Biochemist: The target is NifW, the nitrogenase-stabilizing/protective protein of Rhodospirillum centenum. The site is a mostly helical surface with short stretches of loop, and the binder is an antibody Fv.

The target sequence: MRLIDTLMRLSAAEEFFEVLAVPYDPAVLRVARLHILRRMGERLSGTDLAALPDGAVRALARSALEAAYAEFTRTRPIDARVFQVLKTARHPRGRSFVPLSSLRR

The starting design: VH: QVQLQESGPGLVKPSQTLSLTCSFSGFSSSISSGPFGWIRQPSGKGLEWLAYIDSRDSKDYNPSLKSRLTISKDTSKNQVSLKITSVTAADTAVYFCARVYLSVLRYWGQGTLVTVSS VL: DIQMTQSTSSLSASVGDRVTITCRASQRIGDDLAWYQQKPGKAVKLLIYYNKKLASGVPSRFSGSGSGTDYTLTISSLQQEDFATYFCQQLNSDPWTFGQGTKLEIK

Structure prediction before any mutation:
């Protein structure tokens, strides 16, 4: 089975990270999975992956996922709703994701 | 082609629990069991996102409704379900399920009307 | 919450017209926008995703444009089957929110 066919069958955010061998913090995925996958999809939407060999598909998909994930790490502000969840839920890893400057929100 | 069909009670009395089911199928479909979401539309009003579930049982709810919502999935039946507790007239709406791919609501069902009335 | 405003609730047009439907976000949302078509008794149809990308099976007369907070759905030559209600949706921030809709009617 071609890699693009595998990627089109995935049904959870973790599966993208696992298939593409991209490390991730589960606490980030717990609060941002939909946003990470949206950004990954946006970054790939300009490329016809079905026309590419598996090596190129893997490289492009991995790069898009890595970039999308990086947008939602602790070095970036999170929206007020995600920030409020991290602040009010007892999730210590969530506090490590929030830069001190974002606490002014 | 992915096909989704909502099923619900039609009429529910106030204070009861509203239960909805979404069945999905497709000829020779390779589409995995998710992610799925629920959306509702009160009469003459805009759409409101409700809930999400994926194949790893990760769930997300609209925070304004979170305390009353439960989304669940039965993969053996190709079904996703939504429960809304303690319903009022404000919960009267057409309810849609949708197949989510890369966070886009790619395929929707036709919707099912639920009326909350005594 | 990001509010999505479709300032025109109803639009009248004739077959063959070029139609634009607008949507404004209460804050910047980049390309995190989708457009949907709704007809009574039918499944809602995705038209445009990521602001400008045409969904599979959607006619090329549909297009999306805009940036920042102001977005437009354009139908370049209106067809009989295009009379429907059109909704925008932001995908930028939780909760995902929708515009109130613009109903496109036959003149």
């Amino acid at each position: 089975m071609r890699l693009i066919d595998t990627l089109m069958r995935l049904s959870a955010a973790e599966e993208f990270f696992e298939v593409l061998a991209v490390p991730y913090d589960p606490a980030v995925l717990r609060v941002a999975r939909l946003h990470i996958l949206r950004r990954m999809g946006e970054r790939l939407s300009g490329t016809d992956l079905a026309a590419l060999p598996d090596g190129a598909v893997r490289a492009l998909a991995r790069s898009a996922l890595e970039a999308a994930y990086a947008e939602f790490t602790r070095t970036r502000p999170i929206d007020a709703r995600v920030f409020q969840v991290l602040k009010t839920a007892r999730h210590p890893r969530g506090r490590s994701f929030v830069p001190l400057s974002s606490l002014r929100r | 082609q992915v096909q989704l069909q909502e099923s619900g009670p039609g009429l529910v009395k106030p204070s009861q629990t509203l239960s909805l089911t979404c069945s999905f199928s497709g000829f020779s479909s390779s589409i995995s069991s998710g992610p799925f979401g629920w959306i509702r539309q009160p009469s003459g009003k805009g759409l409101e996102w409700l809930a999400y579930i994926d194949s790893r049982d990760s769930k997300d709810y609209n925070p304004s409704l979170k305390s009353r919502l439960t989304i669940s999935k039965d993969t053996s039946k190709n079904q996703v379900s939504l429960k809304i507790t303690s319903v009022t007239a404000a919960d009267t709406a057409v309810y849609f399920c949708a197949r989510v791919y890369l966070s886009v609501l790619r395929y929707w069902g036709q919707g099912t009307l639920v009326t909350v009335s005594s | 919450d990001i509010q999505m405003t479709q300032s025109t609730s109803s639009l009248s047009a004739s077959v063959g017209d070029r139609v634009t439907i607008t949507c404004r976000a209460s804050q910047r949302i980049g390309d995190d926008l989708a457009w949907y078509q709704q007809k009574p008794g039918k499944a809602v149809k995705l038209l445009i995703y990521y602001n400008k990308k045409l969904a599979s099976g959607v006619p090329s007369r549909f297009s999306g444009s805009g940036s920042g907070t102001d977005y437009t759905l354009t139908i370049s030559s209106l067809q009989q089957e295009d009379f429907a209600t059109y909704f925008c949706q932001q995908l930028n921030s939780d909760p995902w929110t929708f515009g109130q809709g613009t109903k496109l009617e036959i003149k």

Structural biologist: Every structure here is computed, and binding outcomes are inferred from those models, not measured. Numbering runs sequentially along each chain, not by an antibody scheme. Binder residues are marked heavy-chain or light-chain; the others are NifW's. Each step is compared with the reference, the best design so far.

Biochemist: Heavy-chain S103, in CDR-H3, touches L34 and R38 and hydrogen-bonds to their backbones, while light-chain K53, in CDR-L2, rests on S45. Would heavy-chain S103→M with light-chain K53→N change binding?

Structural biologist: Yes, it is predicted to be far weaker. No dependable pose emerges, so contacts cannot explain the loss, and neither replacement can be blamed alone.

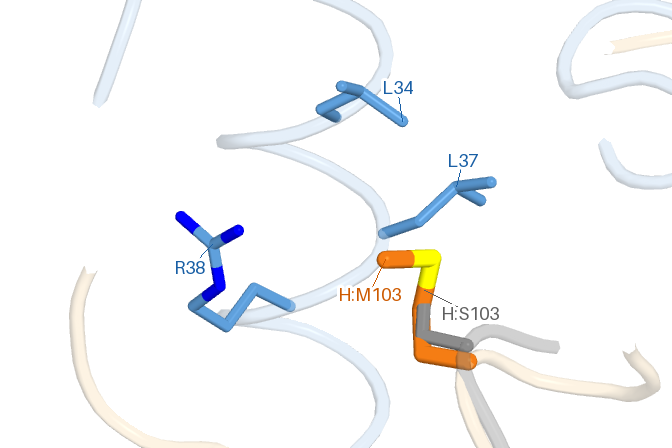
Heavy-chain S103→M is overlaid near L34, L37 and R38, with the old side chain gray, the new one orange and target residues blue. Dashes in these pictures mark polar contacts in a single prediction; the description keeps to bonds found in a majority of the models.

Biochemist: Heavy-chain Y101, in CDR-H3, lies against M8 and hydrogen-bonds to the L7 backbone. What would you anticipate from heavy-chain Y101→F?

Structural biologist: A large predicted decline, with no reliable placement of the binder. Phenylalanine lacks only the hydroxyl, which suggests that the starting design depends on that hydrogen bond.

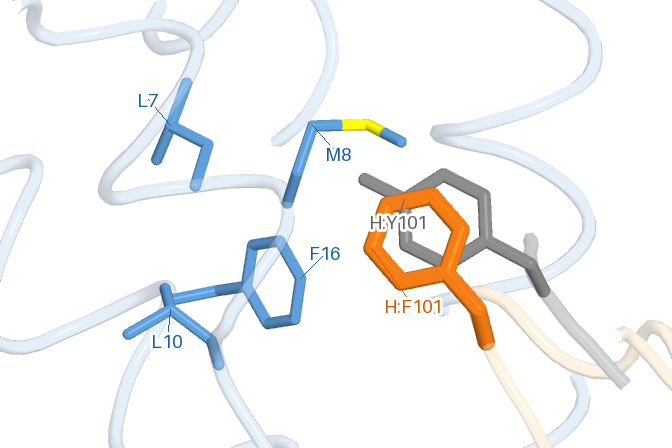
Heavy-chain Y101→F is shown with L7, M8, L10 and F16.

Biochemist: Light-chain Y50, in CDR-L2, covers G41, E42 and S45. Is light-chain Y50→K worth it?

Structural biologist: Probably not; binding is predicted to fall sharply, and the pose is uncertain. A flat ring can lie close to a helix where glycine leaves room, and a flexible, charged lysine is presumably a poor substitute.

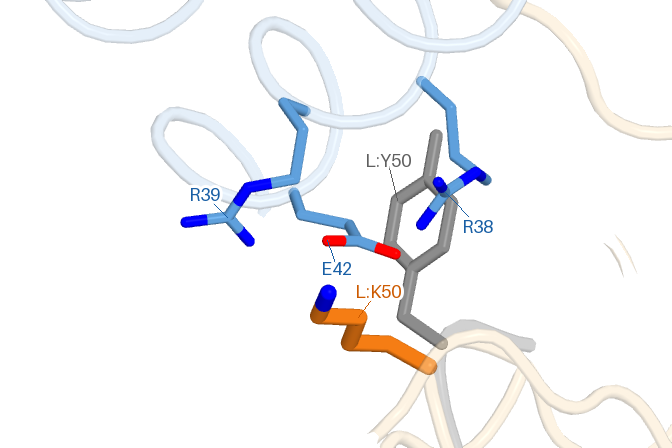
Light-chain Y50→K is overlaid near R38, R39 and E42.

Biochemist: Heavy-chain L102, in CDR-H3, nestles against F16, L37 and G41. Light-chain D94, in CDR-L3, hydrogen-bonds to H35 and touches R81. Would heavy-chain L102→N with light-chain D94→H bind any differently?

Structural biologist: Yes, far more weakly in the prediction, which settles on no clear arrangement. A polar amide may suit that hydrophobic patch badly, but this step cannot separate the replacements.

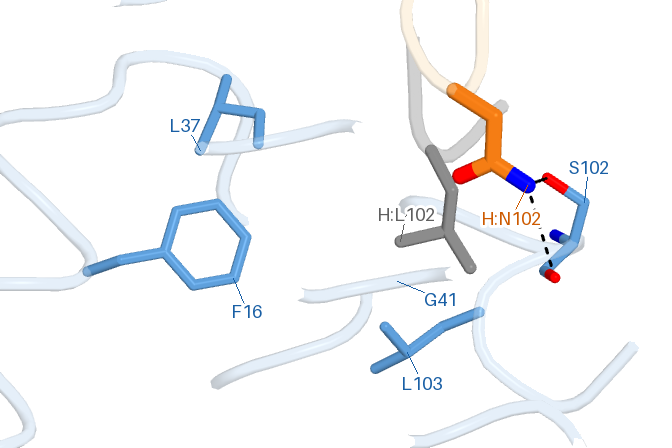
Heavy-chain L102→N is shown with target F16, L37, G41, S102 and L103.

Biochemist: Light-chain N92, in CDR-L3, hydrogen-bonds through its backbone to H35. What would you expect from light-chain N92→Y together with heavy-chain L102→V, at that same hydrophobic patch?

Structural biologist: A steep decline in predicted binding. There is no trustworthy pose to inspect, and either replacement could be responsible.

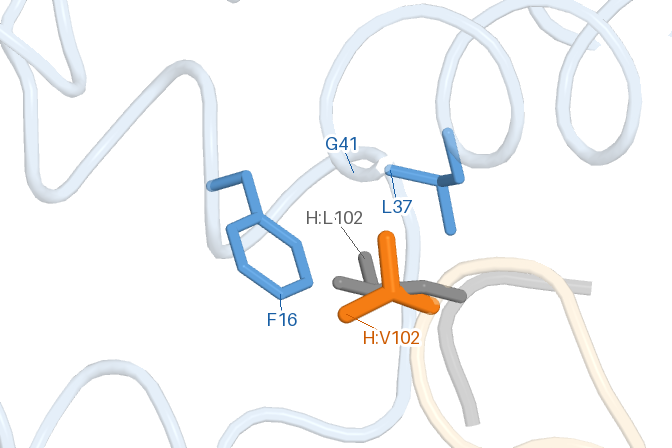
Heavy-chain L102→V is shown with F16, L37 and G41.

Biochemist: Light-chain L91, also in CDR-L3, makes a backbone hydrogen bond to R38. Is light-chain L91→T worthwhile?

Structural biologist: Probably not; binding is predicted to fall. Threonine keeps that bond, but heavy-chain S55 loses hydrogen bonds to S11 and E15 while other contacts form. The cost may therefore be indirect, arising across the interface.

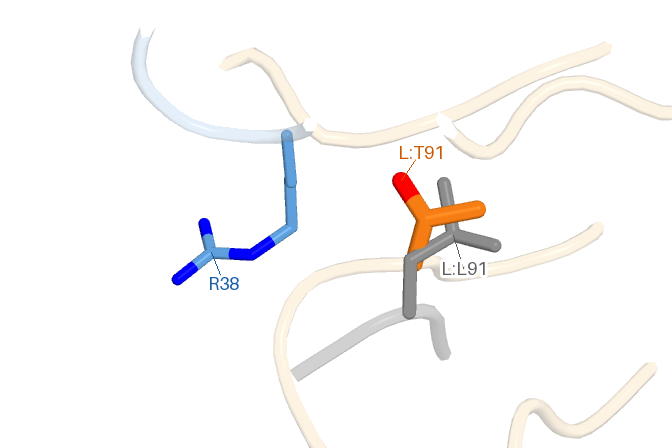
Light-chain L91→T is shown with R38.

Biochemist: Would heavy-chain L102→V alone, changing the leucine on F16, L37 and G41, make a difference?

Structural biologist: Yes, modelled binding is far weaker, without a convincing pose. Valine is hydrophobic too, but shorter and branched nearer the backbone, so leucine's reach and shape probably matter.

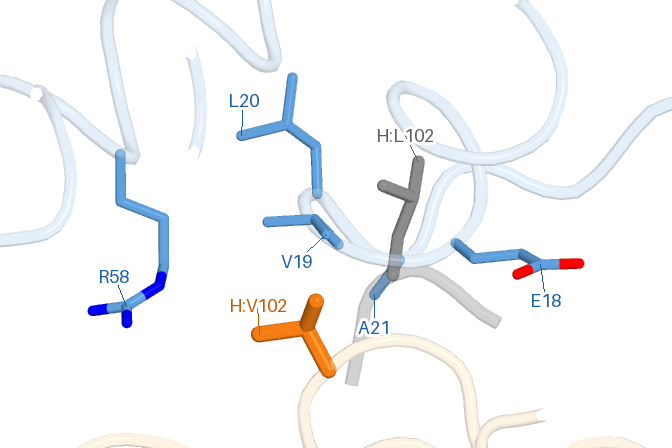
Heavy-chain L102→V is overlaid near E18, V19, L20, A21 and R58.

Biochemist: Light-chain D32, in CDR-L1, forms a salt bridge with R38 but sits near the similarly charged E42. What do you anticipate for light-chain D32→Y?

Structural biologist: Essentially no predicted change. Tyrosine lies against R38, R39 and E42, hydrogen-bonding to R39 and E42. Those gains may simply offset the lost salt bridge, and the aspartate stays.

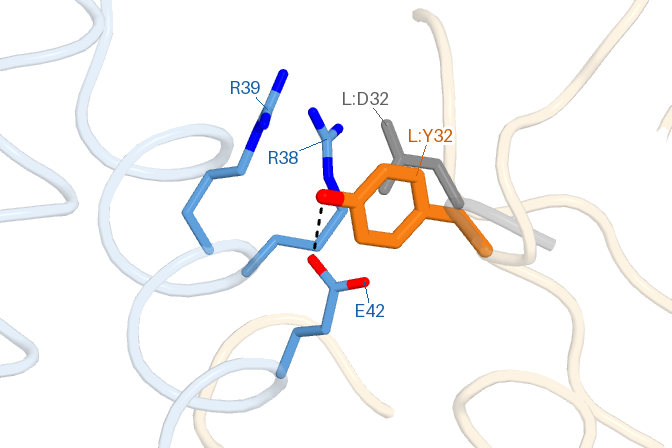
Light-chain D32→Y is shown with R38, R39 and E42.

Biochemist: Heavy-chain G34, in CDR-H1, grazes L10 and S11. Heavy-chain S58, in CDR-H2, touches and hydrogen-bonds to R33. Are heavy-chain G34→Q and S58→E worth trying together?

Structural biologist: Probably not; predicted binding drops greatly, and the pose is unresolved. Glutamate near arginine looks attractive, while the glycine position may have little room for glutamine, but their separate effects are unknown.

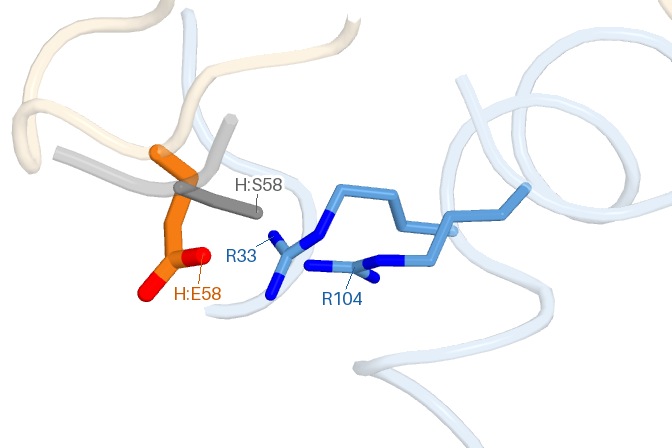
Heavy-chain S58→E is shown with R33 and R104.

Biochemist: Take the serine on R33 and the serine on L34 and R38. Would heavy-chain S58→Y with heavy-chain S103→M alter binding?

Structural biologist: Yes, it is predicted to be stronger, and this pair replaces the start as the reference. The pose shifts, with tyrosine against R33 and L34, and methionine against L34, L37 and R38. Broader nonpolar contact plausibly outweighs the serines' lost hydrogen bonds. Neither earns the credit alone, and the same methionine fares badly in the first step, so context seems important.

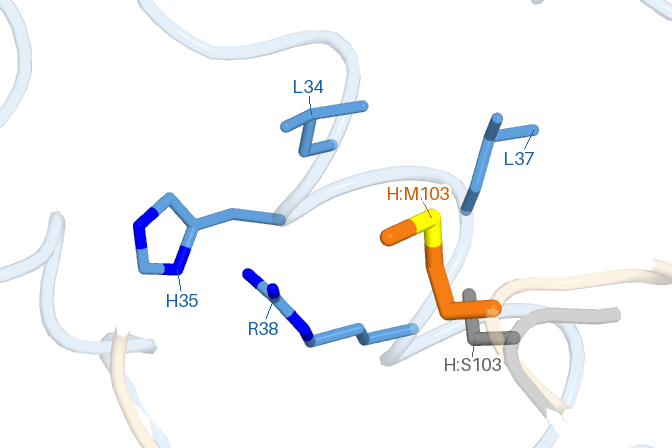
Heavy-chain S103→M is shown with L34, H35, L37 and R38.

Biochemist: In this reference, light-chain N92 and S93 have no consistent contact with NifW. What would you expect from light-chain N92→L and S93→Q?

Structural biologist: Essentially unchanged predicted binding, so neither is kept. Leucine reaches P99 and glutamine reaches S96. These contacts lie outside the main site and may add little, or be offset by losses elsewhere.

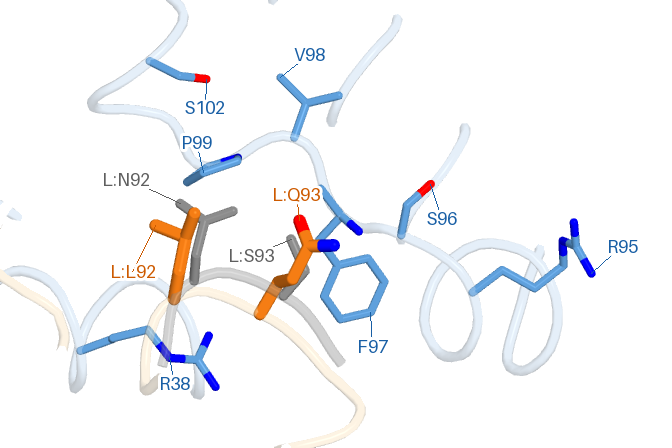
Light-chain N92→L and S93→Q are shown with target residues including R38, S96 and P99.

Biochemist: Heavy-chain L102 now touches F16, L37, M40 and G41, and light-chain K53 still rests on S45. Is heavy-chain L102→F with light-chain K53→R worth it?

Structural biologist: Probably not; the prediction leans toward weaker binding, with some doubt. The pose moves, and phenylalanine gains M8 but loses L37. Arginine hydrogen-bonds to the backbones of S45 and T47 and touches T47 and D48. The larger ring may fit less well than leucine, though its effect is not isolated.

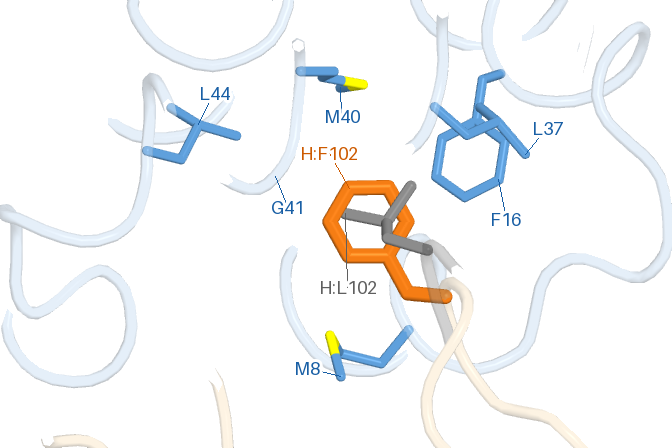
Heavy-chain L102→F is shown with M8, F16, L37, M40, G41 and L44.

Biochemist: Light-chain I29, in CDR-L1, makes no lasting target contact. Would light-chain I29→E leave binding any different?

Structural biologist: No, it is predicted to be essentially the same, and the reference stands. Although the pose shifts, glutamate only brushes R105, probably too lightly to make a useful charge pair.

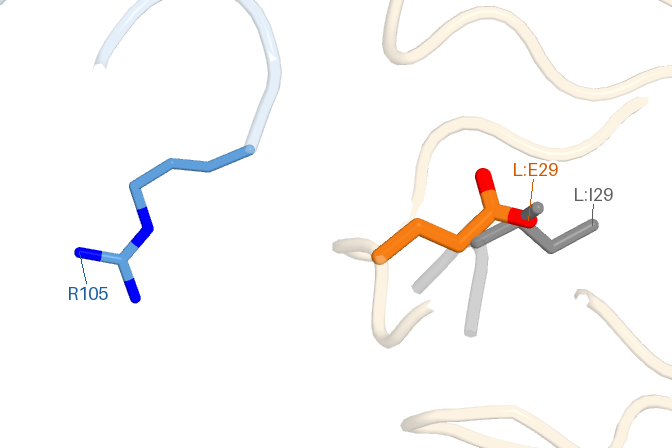
Light-chain I29→E is shown with R105.

Biochemist: Light-chain D31, in the same loop, sits close to E42, which is also negative. What do you anticipate from light-chain D31→N?

Structural biologist: A large predicted improvement, making this the reference. Asparagine touches E42 and hydrogen-bonds to it, and light-chain D32 no longer has its charge close to E42. The likely explanation is that a neutral amide of similar size removes repulsion and supplies a hydrogen-bond donor.

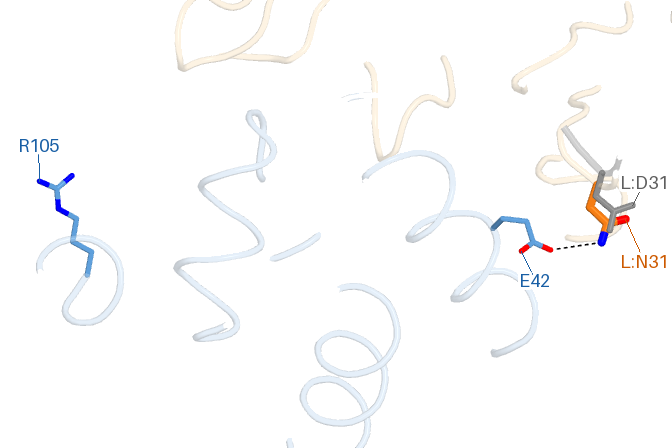
Light-chain D31→N is shown with E42 and R105.

Biochemist: Heavy-chain D54, in CDR-H2, also neighbours a glutamate, E14, while touching A12 and forming a salt bridge with R33. Is heavy-chain D54→H worthwhile?

Structural biologist: Probably not; binding is predicted to fall a long way, leaving no credible pose. Histidine is bulkier and has no negative charge to offer R33. That pairing presumably matters more than any repulsion from E14.

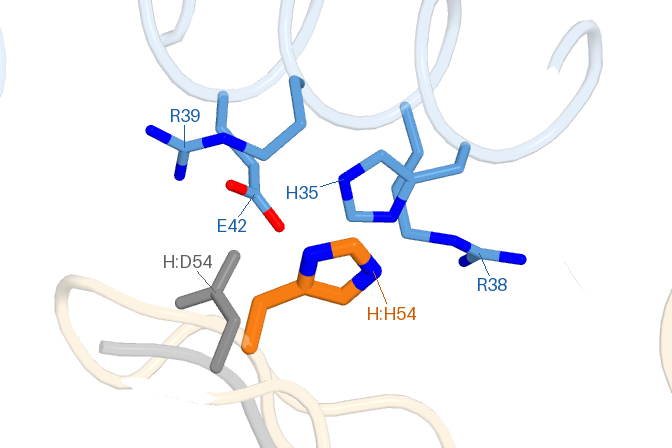
Heavy-chain D54→H is overlaid near H35, R38, R39 and E42.

Biochemist: Heavy-chain R99, in CDR-H3, hydrogen-bonds to the backbones of R9 and L10. Would heavy-chain R99→S affect binding?

Structural biologist: Yes, it is predicted to be much weaker. Serine has no stable hold on NifW, and the salt bridge between heavy-chain D54 and R33 disappears too. Arginine's long reach to the target backbone probably helps seat the neighbouring loops.

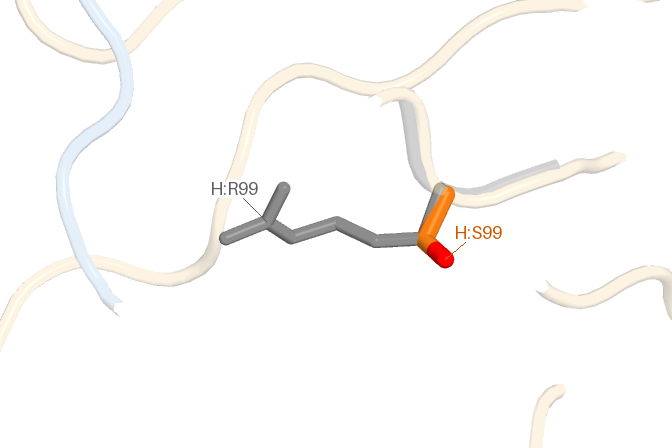
Heavy-chain R99→S is shown as an overlay, with no target residue close enough to draw.

Biochemist: Light-chain K53 still lies on S45. What would you expect from light-chain K53→N by itself in this reference?

Structural biologist: A slight predicted improvement, and it is carried forward. Asparagine keeps the contact and adds a hydrogen bond to S45, which may explain the gain. Both replacements from the first step are now in the reference, despite their poor showing together in the starting design.

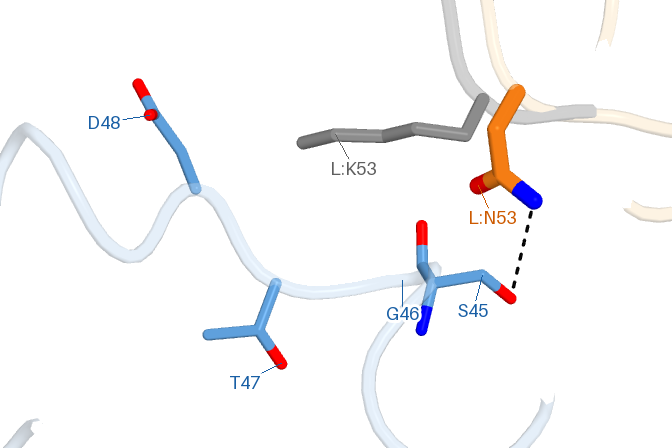
Light-chain K53→N is shown with S45, G46, T47 and D48.

Biochemist: Heavy-chain G34 skims R9, L10 and S11, while heavy-chain M103 rests on L34, L37 and R38. Are heavy-chain G34→Y and M103→Q worth it?

Structural biologist: Probably not; a large fall in binding is predicted. Tyrosine makes only glancing contact with M8, R9 and S11, glutamine keeps methionine's neighbours, and heavy-chain D54 loses its salt bridge. Bulk at the glycine or polarity against the leucines could be responsible. Both steps that replace this glycine fare badly, but neither isolates it.

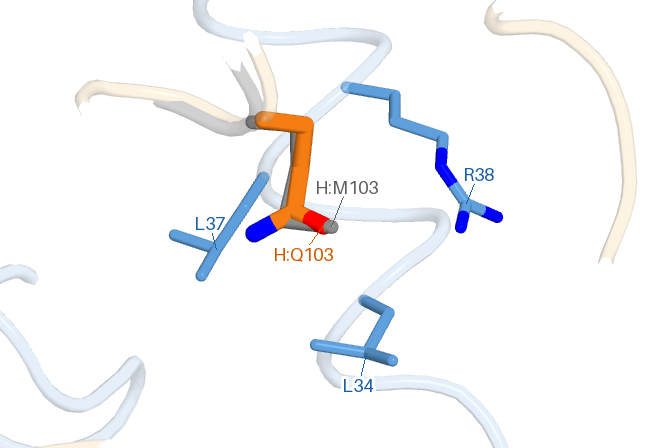
Heavy-chain M103→Q is shown with L34, L37 and R38.

Biochemist: Heavy-chain Y58 lies against R33 and L34, and heavy-chain Y101 now against L7, M8 and F16. Would heavy-chain Y58→F with Y101→F bind differently?

Structural biologist: No, essentially no differently in the prediction, so the tyrosines stay. Both rings keep their partners, suggesting that the hydroxyls are dispensable here. Unlike in the start, heavy-chain Y101 has no hydrogen bond to L7 to lose, which may be why phenylalanine is now tolerated.

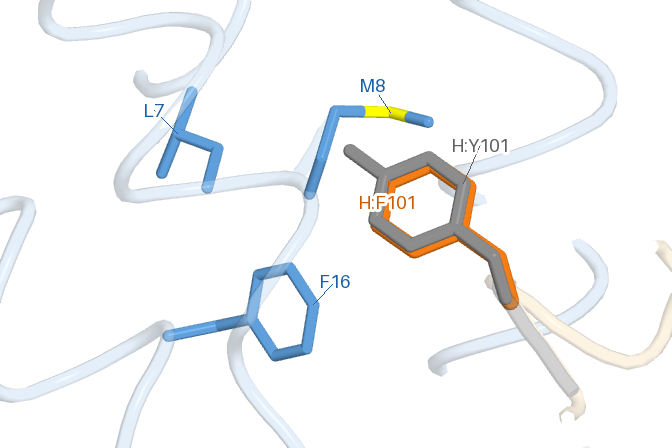
Heavy-chain Y101→F is shown with L7, M8 and F16.

Biochemist: Which design ranks best overall?

Structural biologist: The one carrying heavy-chain S58→Y and S103→M with light-chain D31→N and K53→N. Its interface is confidently modelled, and it is predicted to bind far better than the start.

Its sequence: VH: QVQLQESGPGLVKPSQTLSLTCSFSGFSSSISSGPFGWIRQPSGKGLEWLAYIDSRDYKDYNPSLKSRLTISKDTSKNQVSLKITSVTAADTAVYFCARVYLMVLRYWGQGTLVTVSS VL: DIQMTQSTSSLSASVGDRVTITCRASQRIGNDLAWYQQKPGKAVKLLIYYNKNLASGVPSRFSGSGSGTDYTLTISSLQQEDFATYFCQQLNSDPWTFGQGTKLEIK

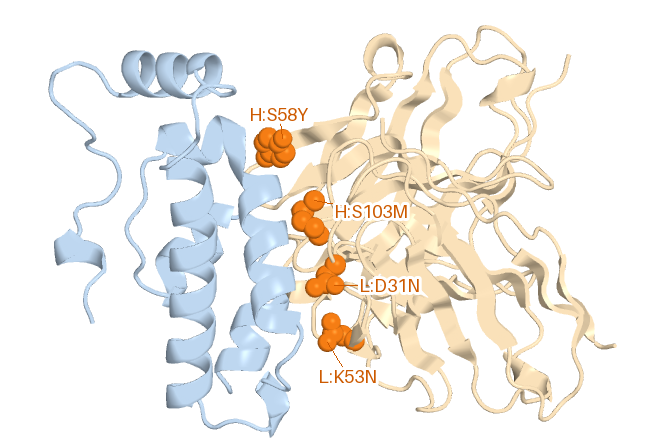
The whole final complex shows NifW in pale blue and the binder in pale orange, with side chains that differ from the start as orange spheres.

Biochemist: So what does NifW want from a binder?

Structural biologist: The predictions favor a hydrophobic centre from CDR-H3: an aromatic ring at heavy-chain 101 against L7, M8 and F16, leucine at heavy-chain 102 against F16, M40 and G41, and methionine at heavy-chain 103 against L34, L37 and R38. That methionine is favored in combination with a ring at heavy-chain 58 over R33 and L34.

Around the centre, they favor aspartate at heavy-chain 54 to pair with R33, arginine at heavy-chain 99 to reach the target backbone, and tyrosine at light-chain 50 across G41, E42 and S45. A neutral hydrogen-bond donor at light-chain 31, facing E42, gives the largest predicted gain, while asparagine at light-chain 53 adds a little at S45.

They argue against a negative charge at light-chain 31, a shorter side chain at heavy-chain 99 or 102, histidine at heavy-chain 54, lysine at light-chain 50 and threonine at light-chain 91. Less certainly, they favor leaving glycine at heavy-chain 34.